The target was glutathione transferase from Tetrahymena thermophila.

Target sequence (residues cited without a prefix): MDSSNTTNQIGKKQTQESKELIIGYLENASRGQTVRYILDLVGFPYTEHKYTSTSTEWEKKKFELGLDFPNLPYLIYGDFSISESQNIVNYLIELTNQQYLYGEGKEKYRVDNIRFVCDDLFSQVYQASKQTEEGNNMLNSQVIPKIQQLQKALGNKPQFFEKLTIADIYAYAALKNFRIGCSKAYTEFASTFDPFLKRLEEILSKKNQFKNK

Starting antibody Fv (heavy chain H: and light chain L:, each numbered sequentially): VH: DVQLQESGPSLVKPSQTLSLTCSVTGDSSYLPGWSWIRKFPGNRLEYMGYVEISGSAKYNPSLKSRISITRDTSKNQYYLDLNSVTTEDTATYYCANQQLEYWGQGTLVTVSA VL: DIVLTQSPATLSVTPGNSVSLSCRASQSIGLNLHWYQQKSHESPRLLIKYALARLSGIPSRFRGRGRGTRFRLSINSVETEDFGMYFCQQSQNQLFTFGGGTKLEIK

Structure prediction before any mutation:
């Protein structure tokens, strides 16, 4: 049975011992990458269904997966299915009992502040990466101010808060895309963010010990 | 890599307090907390409890009135105190990160008169 | 308390043969079950996370399966380096528990 058998029939036939977690996402999309980074961090086993922007595969499958709100990324776990990357991230944290990633007390809301700013940045960085007048306007009016605010929030620290949180994962995803898509603008922030990105990459590599399975 | 090392006495008298230190080296600031585990002579493992870097701690109910797990983040050390020990507390004591991914080498503590 | 019951307590095997170790939970724990190996004079070594996920560097002959209340660790073609103690551990809540262990020994 290969990875293409993710239909509702397969979900209904899974036994308690054979159920697998499936993540569907658009290749290289920030929101899909963020879900993968969370999975790698917690170390939960998963199967990937990658979609590309040049393929019709997603449009063919979109309404056949049992999703109430079809979109990428999605999660399927047996007969349970959800979409929306924020929702998926929350589910994974609860499933693996790693709620420390949210932060504690009032700090939870400061973590979420960064989480949501970075989620907005996912699309804003993509638009800013276009070499158009609209892209340049997006870069200067929306992206750069938010990157400056993230730079101030991080300062000289290795991570945003005393514990590693989802704020760090969201910022990792957003800042990687900013570095790639807006490389000239990124150079003004490299002294702050290069150490942060390198450290997060190393952490995720250490936690992603499932590559040989 | 994160490395952990237990230190403390190897012999403790009954009714005294067993105090152990776990020293952590390497970049450990992405790990949320630290655990103590012990292995009894019959190869039984017991999870004793944990402390988060915030100082919040949780303990095995069987040890609740006797155990304290604390930390000093400036020294990157965390501590086990077990009060009123008996010969039943003779074990090899391990520290580990909270999710039990990195373990110290263990230290044998014997409780005898 | 979530009680983990491992069986058998001792398993004697000739190298080259395959074995399966059992861990049963007193209540459903989903996939929140992990497997450790401990050789003499060593610390426990994490082999399998979340019932199924073999850590990097762990030989492919180690396979985990199960969910809910029943879990197994399979070792295909046991090698002499595999002898020792094996423990399961639950993470359904933050106060973990361990199984009583299975001793894998040479027949």
């Amino acid at each position: 049975m290969d990875s293409s058998n993710t239909t509702n029939q397969i979900g209904k036939k899974q036994t308690q011992e054979s159920k697998e977690l499936i993540i569907g996402y658009l290749e290289n999309a920030s929101r899909g990458q963020t879900v993968r980074y969370i999975l790698d961090l917690v170390g939960f086993p998963y199967t990937e269904h990658k979609y590309t922007s040049t393929s019709t595969e997603w449009e063919k499958k979109k309404f056949e997966l049992g999703l109430d709100f079809p979109n990428l990324p999605y999660l399927i776990y047996g007969d349970f299915s959800i979409s929306e990357s924020q929702n998926i991230v929350n589910y994974l944290i609860e499933l693996t009992n790693q709620q420390y990633l949210y932060g504690e007390g009032k700090e939870k809301y400061r973590v979420d502040n960064i989480r949501f700013v970075c989620d907005d940045l996912f699309s804003q960085v993509y638009q800013a990466s276009k070499q158009t007048e609209e892209g340049n306007n997006m870069l200067n009016s929306q992206v750069i101010p938010k990157i400056q605010q993230l730079q101030k929030a991080l300062g000289n620290k290795p991570q945003f808060f005393e514990k590693l949180t989802i704020a760090d994962i969201y910022a990792y995803a957003a800042l990687k895309n900013f570095r790639i898509g807006c490389s000239k603008a990124y150079t003004e922030f490299a002294s702050t963010f290069d150490p942060f990105l390198k450290r997060l990459e190393e952490i995720l590599s250490k936690k992603n010990q499932f590559k040989n399975k | 890599d994160v490395q952990l090392q237990e230190s403390g006495p190897s012999l403790v008298k009954p009714s005294q307090t067993l105090s152990l230190t776990c020293s952590v080296t390497g970049d450990s600031s992405y790990l949320p907390g630290w655990s103590w585990i012990r292995k009894f002579p019959g190869n039984r493992l017991e999870y004793m409890g944990y402390v988060e870097i915030s100082g919040s701690a949780k303990y095995n109910p069987s040890l609740k009135s006797r155990i304290s797990i604390t930390r000093d983040t400036s020294k990157n050390q965390y501590y086990l105190d077990l009060n009123s020990v008996t010969t039943e507390d003779t074990a090899t004591y391990y520290c580990a990160n909270q999710q039990l991914e990195y373990w110290g080498q263990g230290t044998l503590v014997t409780v005898s008169a | 308390d979530i009680v983990l019951t491992q069986s058998p307590a001792t398993l004697s095997v000739t190298p080259g043969n395959s074995v399966s170790l059992s861990c049963r939970a007193s209540q459903s724990i989903g996939l929140n079950l992990h497997w450790y190996q401990q050789k003499s004079h060593e610390s426990p070594r994490l082999l399998i996370k979340y019932a199924l996920a073999r850590l990097s560097g762990i030989p492919s002959r180690f396979r985990g399966r199960g969910r809910g209340t029943r879990f197994r660790l399979s070792i295909n073609s046991v090698e002499t380096e595999d002898f020792g103690m094996y423990f399961c551990q639950q993470s359904q809540n933050q106060l973990f528990t361990f199984g009583g262990g299975t001793k894998l020994e040479i027949k």

All structures and binding outcomes here were predicted by computer, and none was measured.

## Mutant 1

Replacing S to H at position H:29, Y to F at H:30, R to A at L:54 and L to A at L:55 gave a far poorer predicted binder than the starting design. In that parent, H:S29 hydrogen-bonded to Q159 and R199, H:Y30 lay against L164, I203 and K207, L:L55 touched Q209, and L:R54 only grazed it. The mutant could not be placed reliably on the target, so no single cause could be traced.

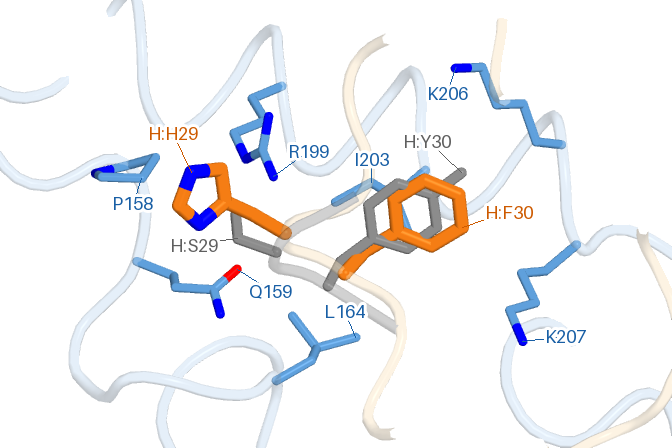
H:Y30F and H:S29H near Q159, R199, I203 and K207, with old side chains gray, new ones orange and target residues blue. In every panel, a dashed line is a polar contact in that particular model; a bond that most other predictions lack is treated as absent in the text.

## Mutant 2

I to Y at position H:53, with Y to W at L:50, was predicted to be helpful. In CDR-L2, L:W50 still covered F44, P45 and T96, and exchanged the tyrosine's hydrogen bond to Q98 for one to the V42 backbone. The broader indole may have suited this largely nonpolar patch. In CDR-H2, H:Y53 kept contact with E162 but not K163, and H:E52 lost its salt bridge to K163. Both replacements were carried forward into the new parent.

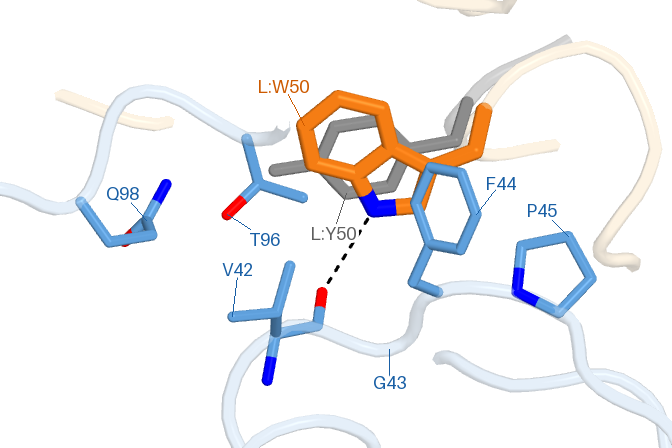
L:Y50W beside V42, F44, P45, T96 and Q98.

## Mutant 3

The pairing of Y to I at position H:30 and P to M at H:32 was predicted to be very harmful. These CDR-H1 replacements removed the ring lying on L164, I203 and K207 and the proline resting on Y100. No dependable complex was modelled. Lost aromatic contact or a looser loop might have been responsible, and the parent stayed.

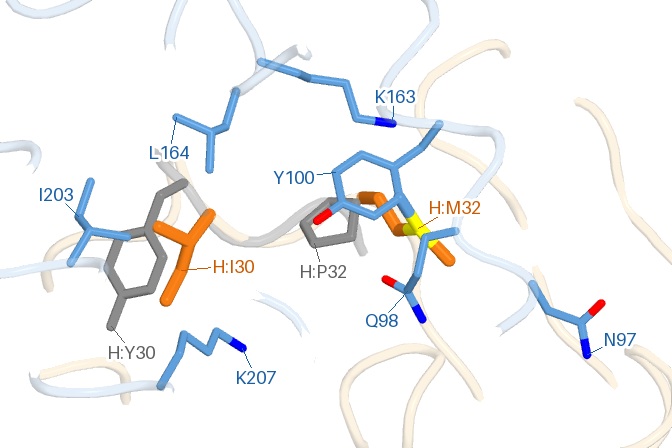
H:Y30I and H:P32M with Y100, L164, I203 and K207.

## Mutant 4

This mutant combined S to F at position H:29, Y to I at H:30, N to R at L:32 and A to P at L:53, and was a much poorer predicted binder. The antibody shifted on the target. H:F29 met I203 in place of the serine's hydrogen-bond partners, while H:I30 moved over to E162 and K163. L:R32 bonded to the L95 backbone and L:P53 stayed on P45, apparently too little to offset the displaced CDR-H1.

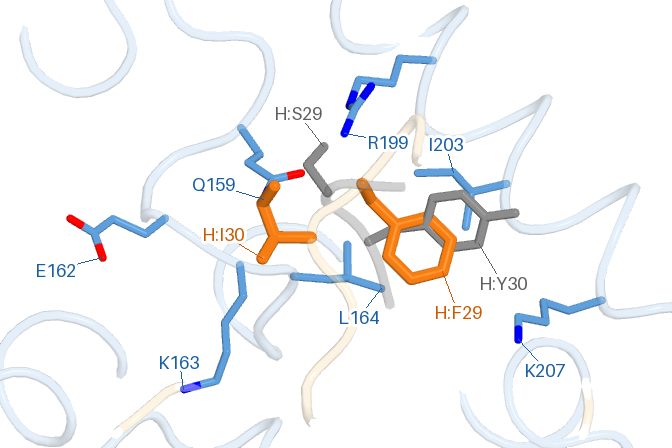
H:Y30I and H:S29F among E162, K163, R199 and I203.

## Mutant 5

Large predicted harm followed W to N at position L:50, R to Y at L:54, L to Y at L:55 and S to Y at L:56. The parent's L:W50 had covered V42, F44, P45 and T96, while L:L55 met F210 and L:S56 met Q209. The mutant's position was too uncertain to read contacts from. A small polar asparagine could hardly have matched the indole's coverage, but it was not tested alone.

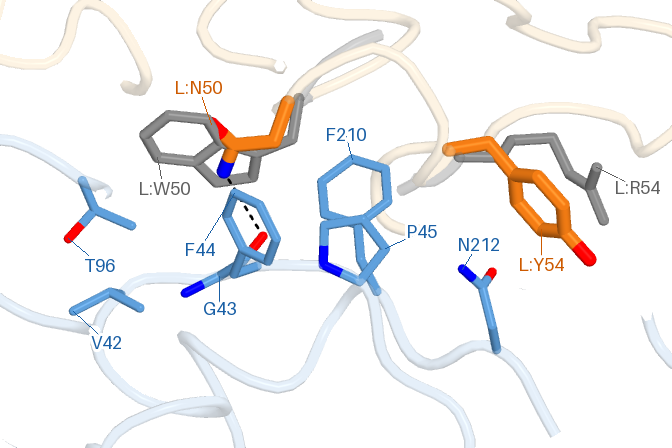
L:W50N and L:R54Y near F44, P45, T96 and F210.

## Mutant 6

A better predicted binder came from N to H at position L:32, A to V at L:53, R to Y at L:54 and L to R at L:55. L:H32 hydrogen-bonded to the backbone of L95, which asparagine had only brushed. L:V53 extended alanine's contact with P45 to F210 and K211. Where arginine had found no lasting partner, L:Y54 lay against K213 and made a main-chain hydrogen bond with K211. L:R55 stayed on F210, now joined by framework L:L46. A closer hold on the target's C-terminal tail plausibly helped, and the whole set entered the parent.

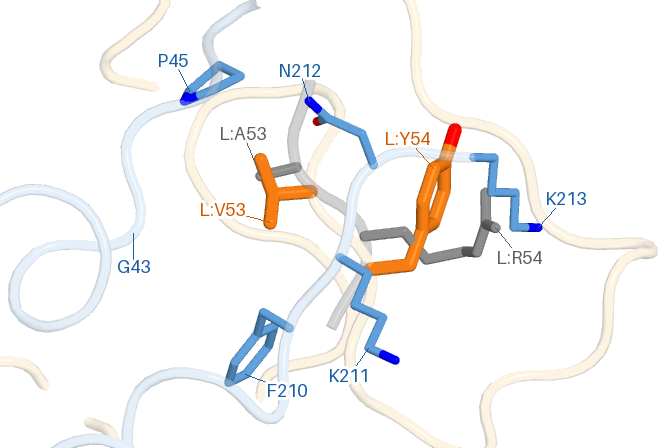
L:A53V and L:R54Y alongside P45, F210, K211 and K213.

## Mutant 7

On its own, Y to R at position H:30 was predicted to be severely harmful. Arginine still reached L164 and I203 but lost K207, and the salt bridge from H:E101 in CDR-H3 to K207 also disappeared. A positive charge probably sat badly near R199, K206 and K207, whereas tyrosine could lie along a lysine's hydrocarbon stem without repulsion. The parent kept H:Y30.

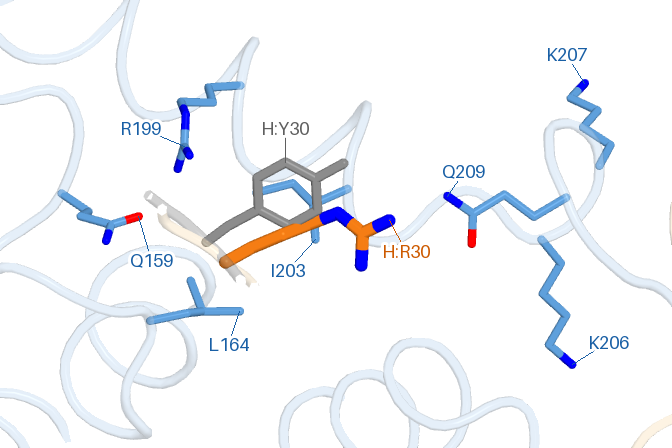
H:Y30R amid L164, R199, I203, K206 and K207.

## Mutant 8

Q to L at position L:92 was predicted to be harmless, though no improvement. This CDR-L3 residue hydrogen-bonded to N97 through its backbone, which leucine did equally, likely explaining the tolerance. L:L31 lost its contact with P45 at no evident cost. The replacement was not kept.

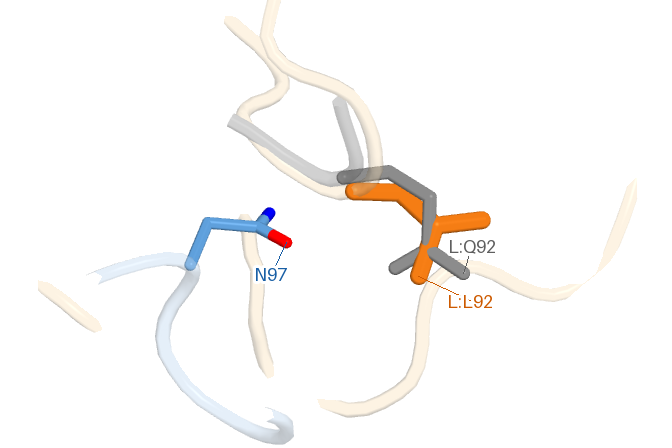
L:Q92L next to N97.

## Mutant 9

With S to V at position H:29 and L to N at L:31, the mutant was a far poorer predicted binder than the parent. Valine, lacking a hydroxyl, only skimmed Q159 and R199, to which serine had hydrogen-bonded. In CDR-L1, L:N31 kept F44 but lost P45. Since the P45 contact had also vanished harmlessly in mutant 8, the lost hydrogen bonds seemed the likelier cause, although neither replacement was isolated.

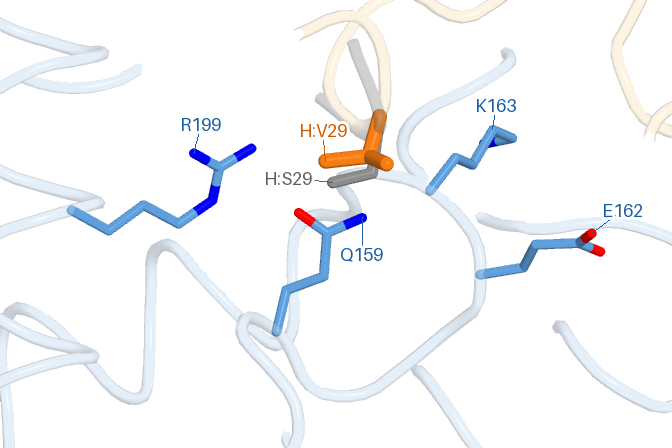
H:S29V facing Q159, E162, K163 and R199.

## Mutant 10

Rewriting CDR-H1 with D to Q at position H:27, S to A at H:28, S to W at H:29 and Y to D at H:30 was predicted to be harmful. The H:D27 salt bridge to R199 went, as did the hydrogen bonds of H:S29. In exchange, H:A28 bonded to K163 through its backbone, H:W29 lay against P158, Q159 and R199, and H:D30 formed salt bridges with K206 and K207. That charge match may have made the loss milder than in mutant 7, but the parent remained ahead.

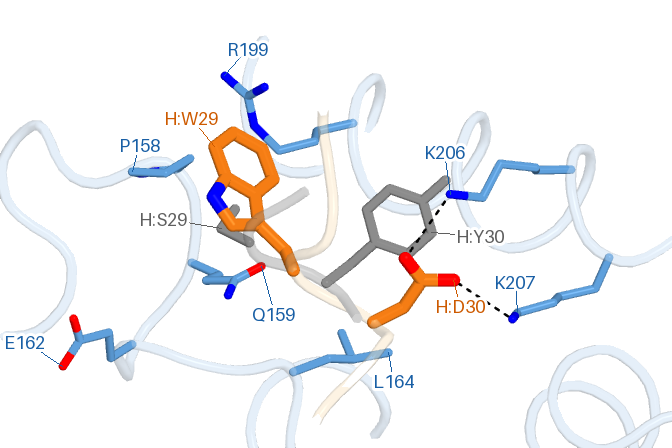
H:S29W and H:Y30D with P158, Q159, R199, K206 and K207.

## Mutant 11

Y to R at position H:53 and V to D at L:53 together made a poorer predicted binder. H:R53 scarcely reached E162 and K163, where the parent's tyrosine now contacted both and hydrogen-bonded to E162. L:D53 gave up P45, F210 and K211 for a faint touch on N212. Both sites seemed to prefer uncharged bulk, and a carboxylate would be costly to bury between proline and phenylalanine.

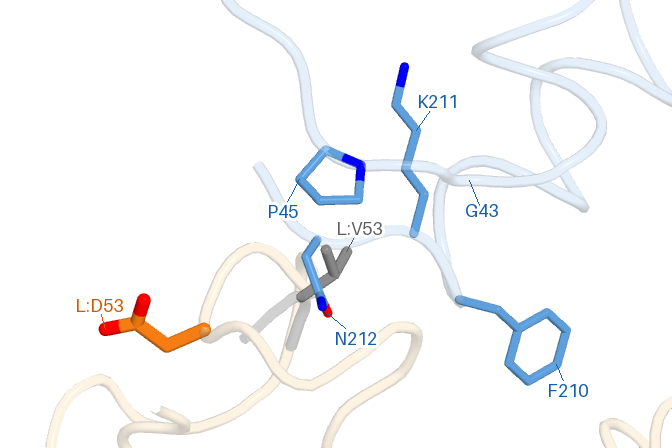
L:V53D near P45, F210, K211 and N212.

## Mutant 12

Restoring starting residues, by H to N at position L:32, W to Y at L:50, Y to R at L:54 and R to L at L:55, was predicted to be harmful. L:Y50 covered the same patch as tryptophan but without hydrogen bonds to the V42 and G43 backbone. L:N32 lost the bond to L95, L:R54 let go of K211 and K213, and L:L55 moved from F210 to Q209. L:V53 was still present, so it could not by itself sustain the earlier light-chain gains.

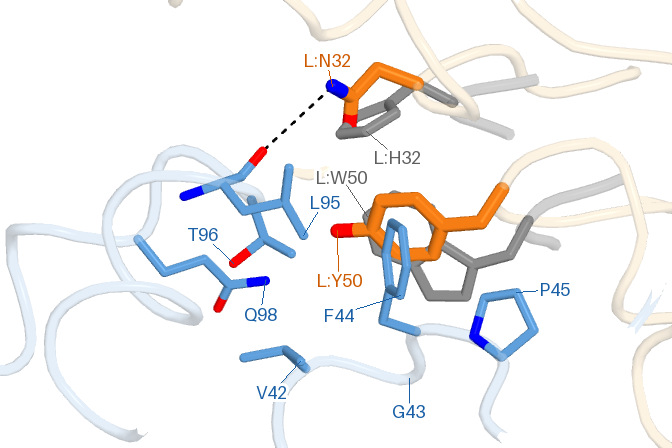
L:W50Y and L:H32N beside V42, G43, P45 and L95.

## Mutant 13

The mutant carrying Y to I at position H:30, Y to F at H:53, S to E at H:54 and L to K at L:52 was a much poorer predicted binder. H:I30 held I203 but not L164 or K207. H:F53 had no hydroxyl to offer E162, and H:E54 put a negative charge beside E104, where serine had made a hydrogen bond. L:K52 stayed on P45. Reduced contact and charge repulsion could both have contributed.

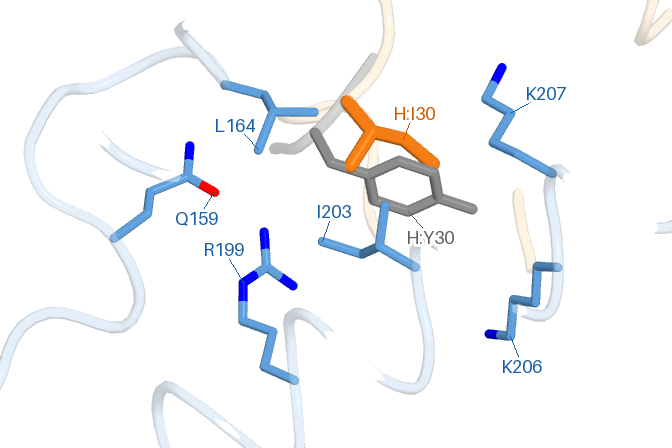
H:Y30I with L164, I203 and K207.

## Mutant 14

G to D at position L:30 was predicted to be helpful. Glycine had made no persistent contact, whereas aspartate rested against Y77 and hydrogen-bonded to it. A carboxylate is a good acceptor for a tyrosine hydroxyl, and the new contact was the likely source of the gain. This lone CDR-L1 replacement joined the parent.

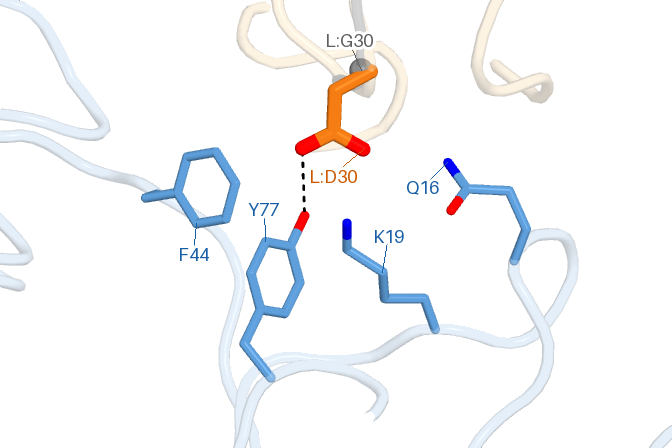
L:G30D near Q16, K19, F44 and Y77.

## Mutant 15

Combining L to F at position H:31 with S to L at H:54 yielded a poorer predicted binder. H:F31 lost the backbone hydrogen bond to K163 and found no other partner. H:L54 touched E104 but could not hydrogen-bond to it as serine had. Larger nonpolar side chains thus appeared a poor trade on this charged surface.

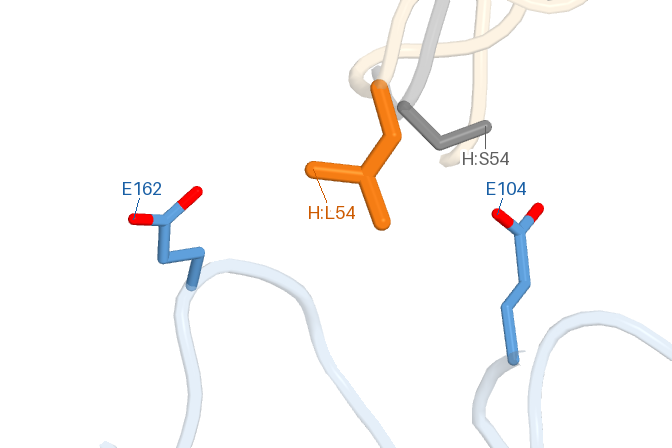
H:S54L beside E104 and E162.

## Mutant 16

Together, Y to L at position H:30, D to W at L:30, V to Q at L:53 and S to F at L:56 were predicted to be highly harmful. L:W30 still bonded to Y77 and added L95, and L:F56 preserved the contacts with Q209. L:Q53 gained a hydrogen bond to the G43 backbone but left F210. H:L30 lost K207, as arginine and isoleucine had, and neighbouring H:S29 lost its bond to Q159. That recurring pattern made H:30 a suspect, though the others may have shared the blame.

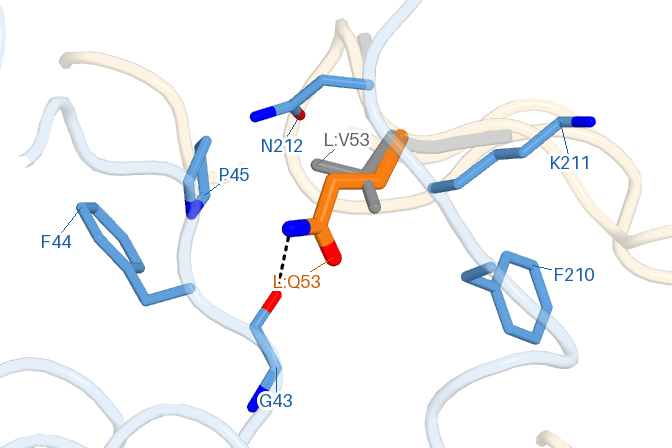
L:V53Q among G43, P45, F210 and K211.

## Mutant 17

P to L at position H:32, with Y to R at H:53, produced a poorer predicted binder than the parent. Leucine still met Y100, so the contacts revealed no cost there. H:R53 kept K163 but lost E162 despite their opposite charges. As in mutant 11, arginine seemed a weak substitute for the ring.

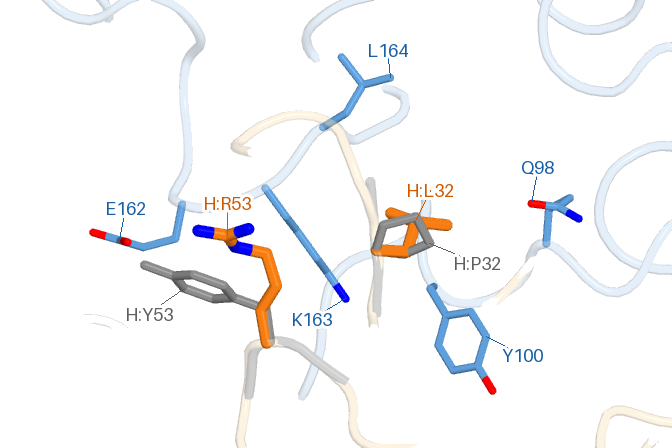
H:P32L and H:Y53R with Y100, E162 and K163.

## What the predictions favored

Mutant 14 was the best design overall, and a far better predicted binder than the start. It carried H:Y53, L:D30, L:H32, L:W50, L:V53, L:Y54 and L:R55.

Final sequence: VH: DVQLQESGPSLVKPSQTLSLTCSVTGDSSYLPGWSWIRKFPGNRLEYMGYVEYSGSAKYNPSLKSRISITRDTSKNQYYLDLNSVTTEDTATYYCANQQLEYWGQGTLVTVSA VL: DIVLTQSPATLSVTPGNSVSLSCRASQSIDLHLHWYQQKSHESPRLLIKWALVYRSGIPSRFRGRGRGTRFRLSINSVETEDFGMYFCQQSQNQLFTFGGGTKLEIK

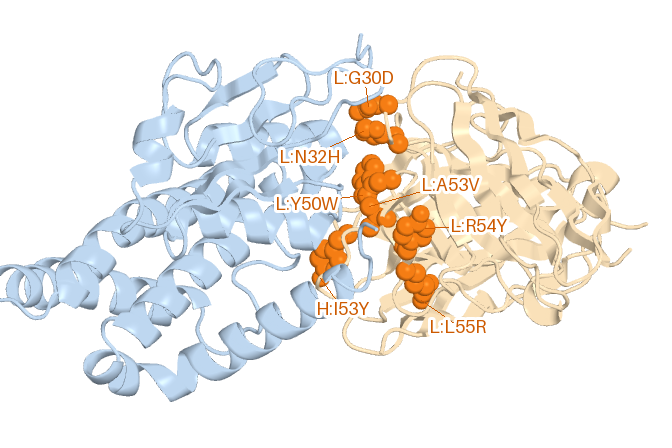
The whole final complex, with the target pale blue, the binder pale orange and side chains that differ from the start as orange spheres.

On the heavy chain, the predictions favored tyrosine at H:30, spanning L164, I203 and K207. Every mutant that replaced it fared worse, although only arginine was tested alone. Around it, they favored a small hydrogen-bonding H:S29 and the acidic H:D27 and H:E101, paired with R199 and K207. CDR-H2 did best with tyrosine at H:53 against E162 and K163, and serine at H:54 facing E104.

On the light chain, they favored tryptophan at L:50 over G43, F44, P45 and T96, and a compact nonpolar valine at L:53 between P45 and F210. L:Y54 and L:R55 lay along the target's tail, L:H32 bonded to the L95 backbone, and L:D30 to Y77. Of the retained replacements, only L:D30 was shown to help by itself. L:92, which bonded through its backbone, tolerated leucine.

The clearest thing to avoid was positive charge at H:30. Combined replacements also argued against aliphatic residues there, larger side chains at H:29, arginine at H:53, glutamate or leucine at H:54, a small polar residue at L:50, and charged or polar ones at L:53.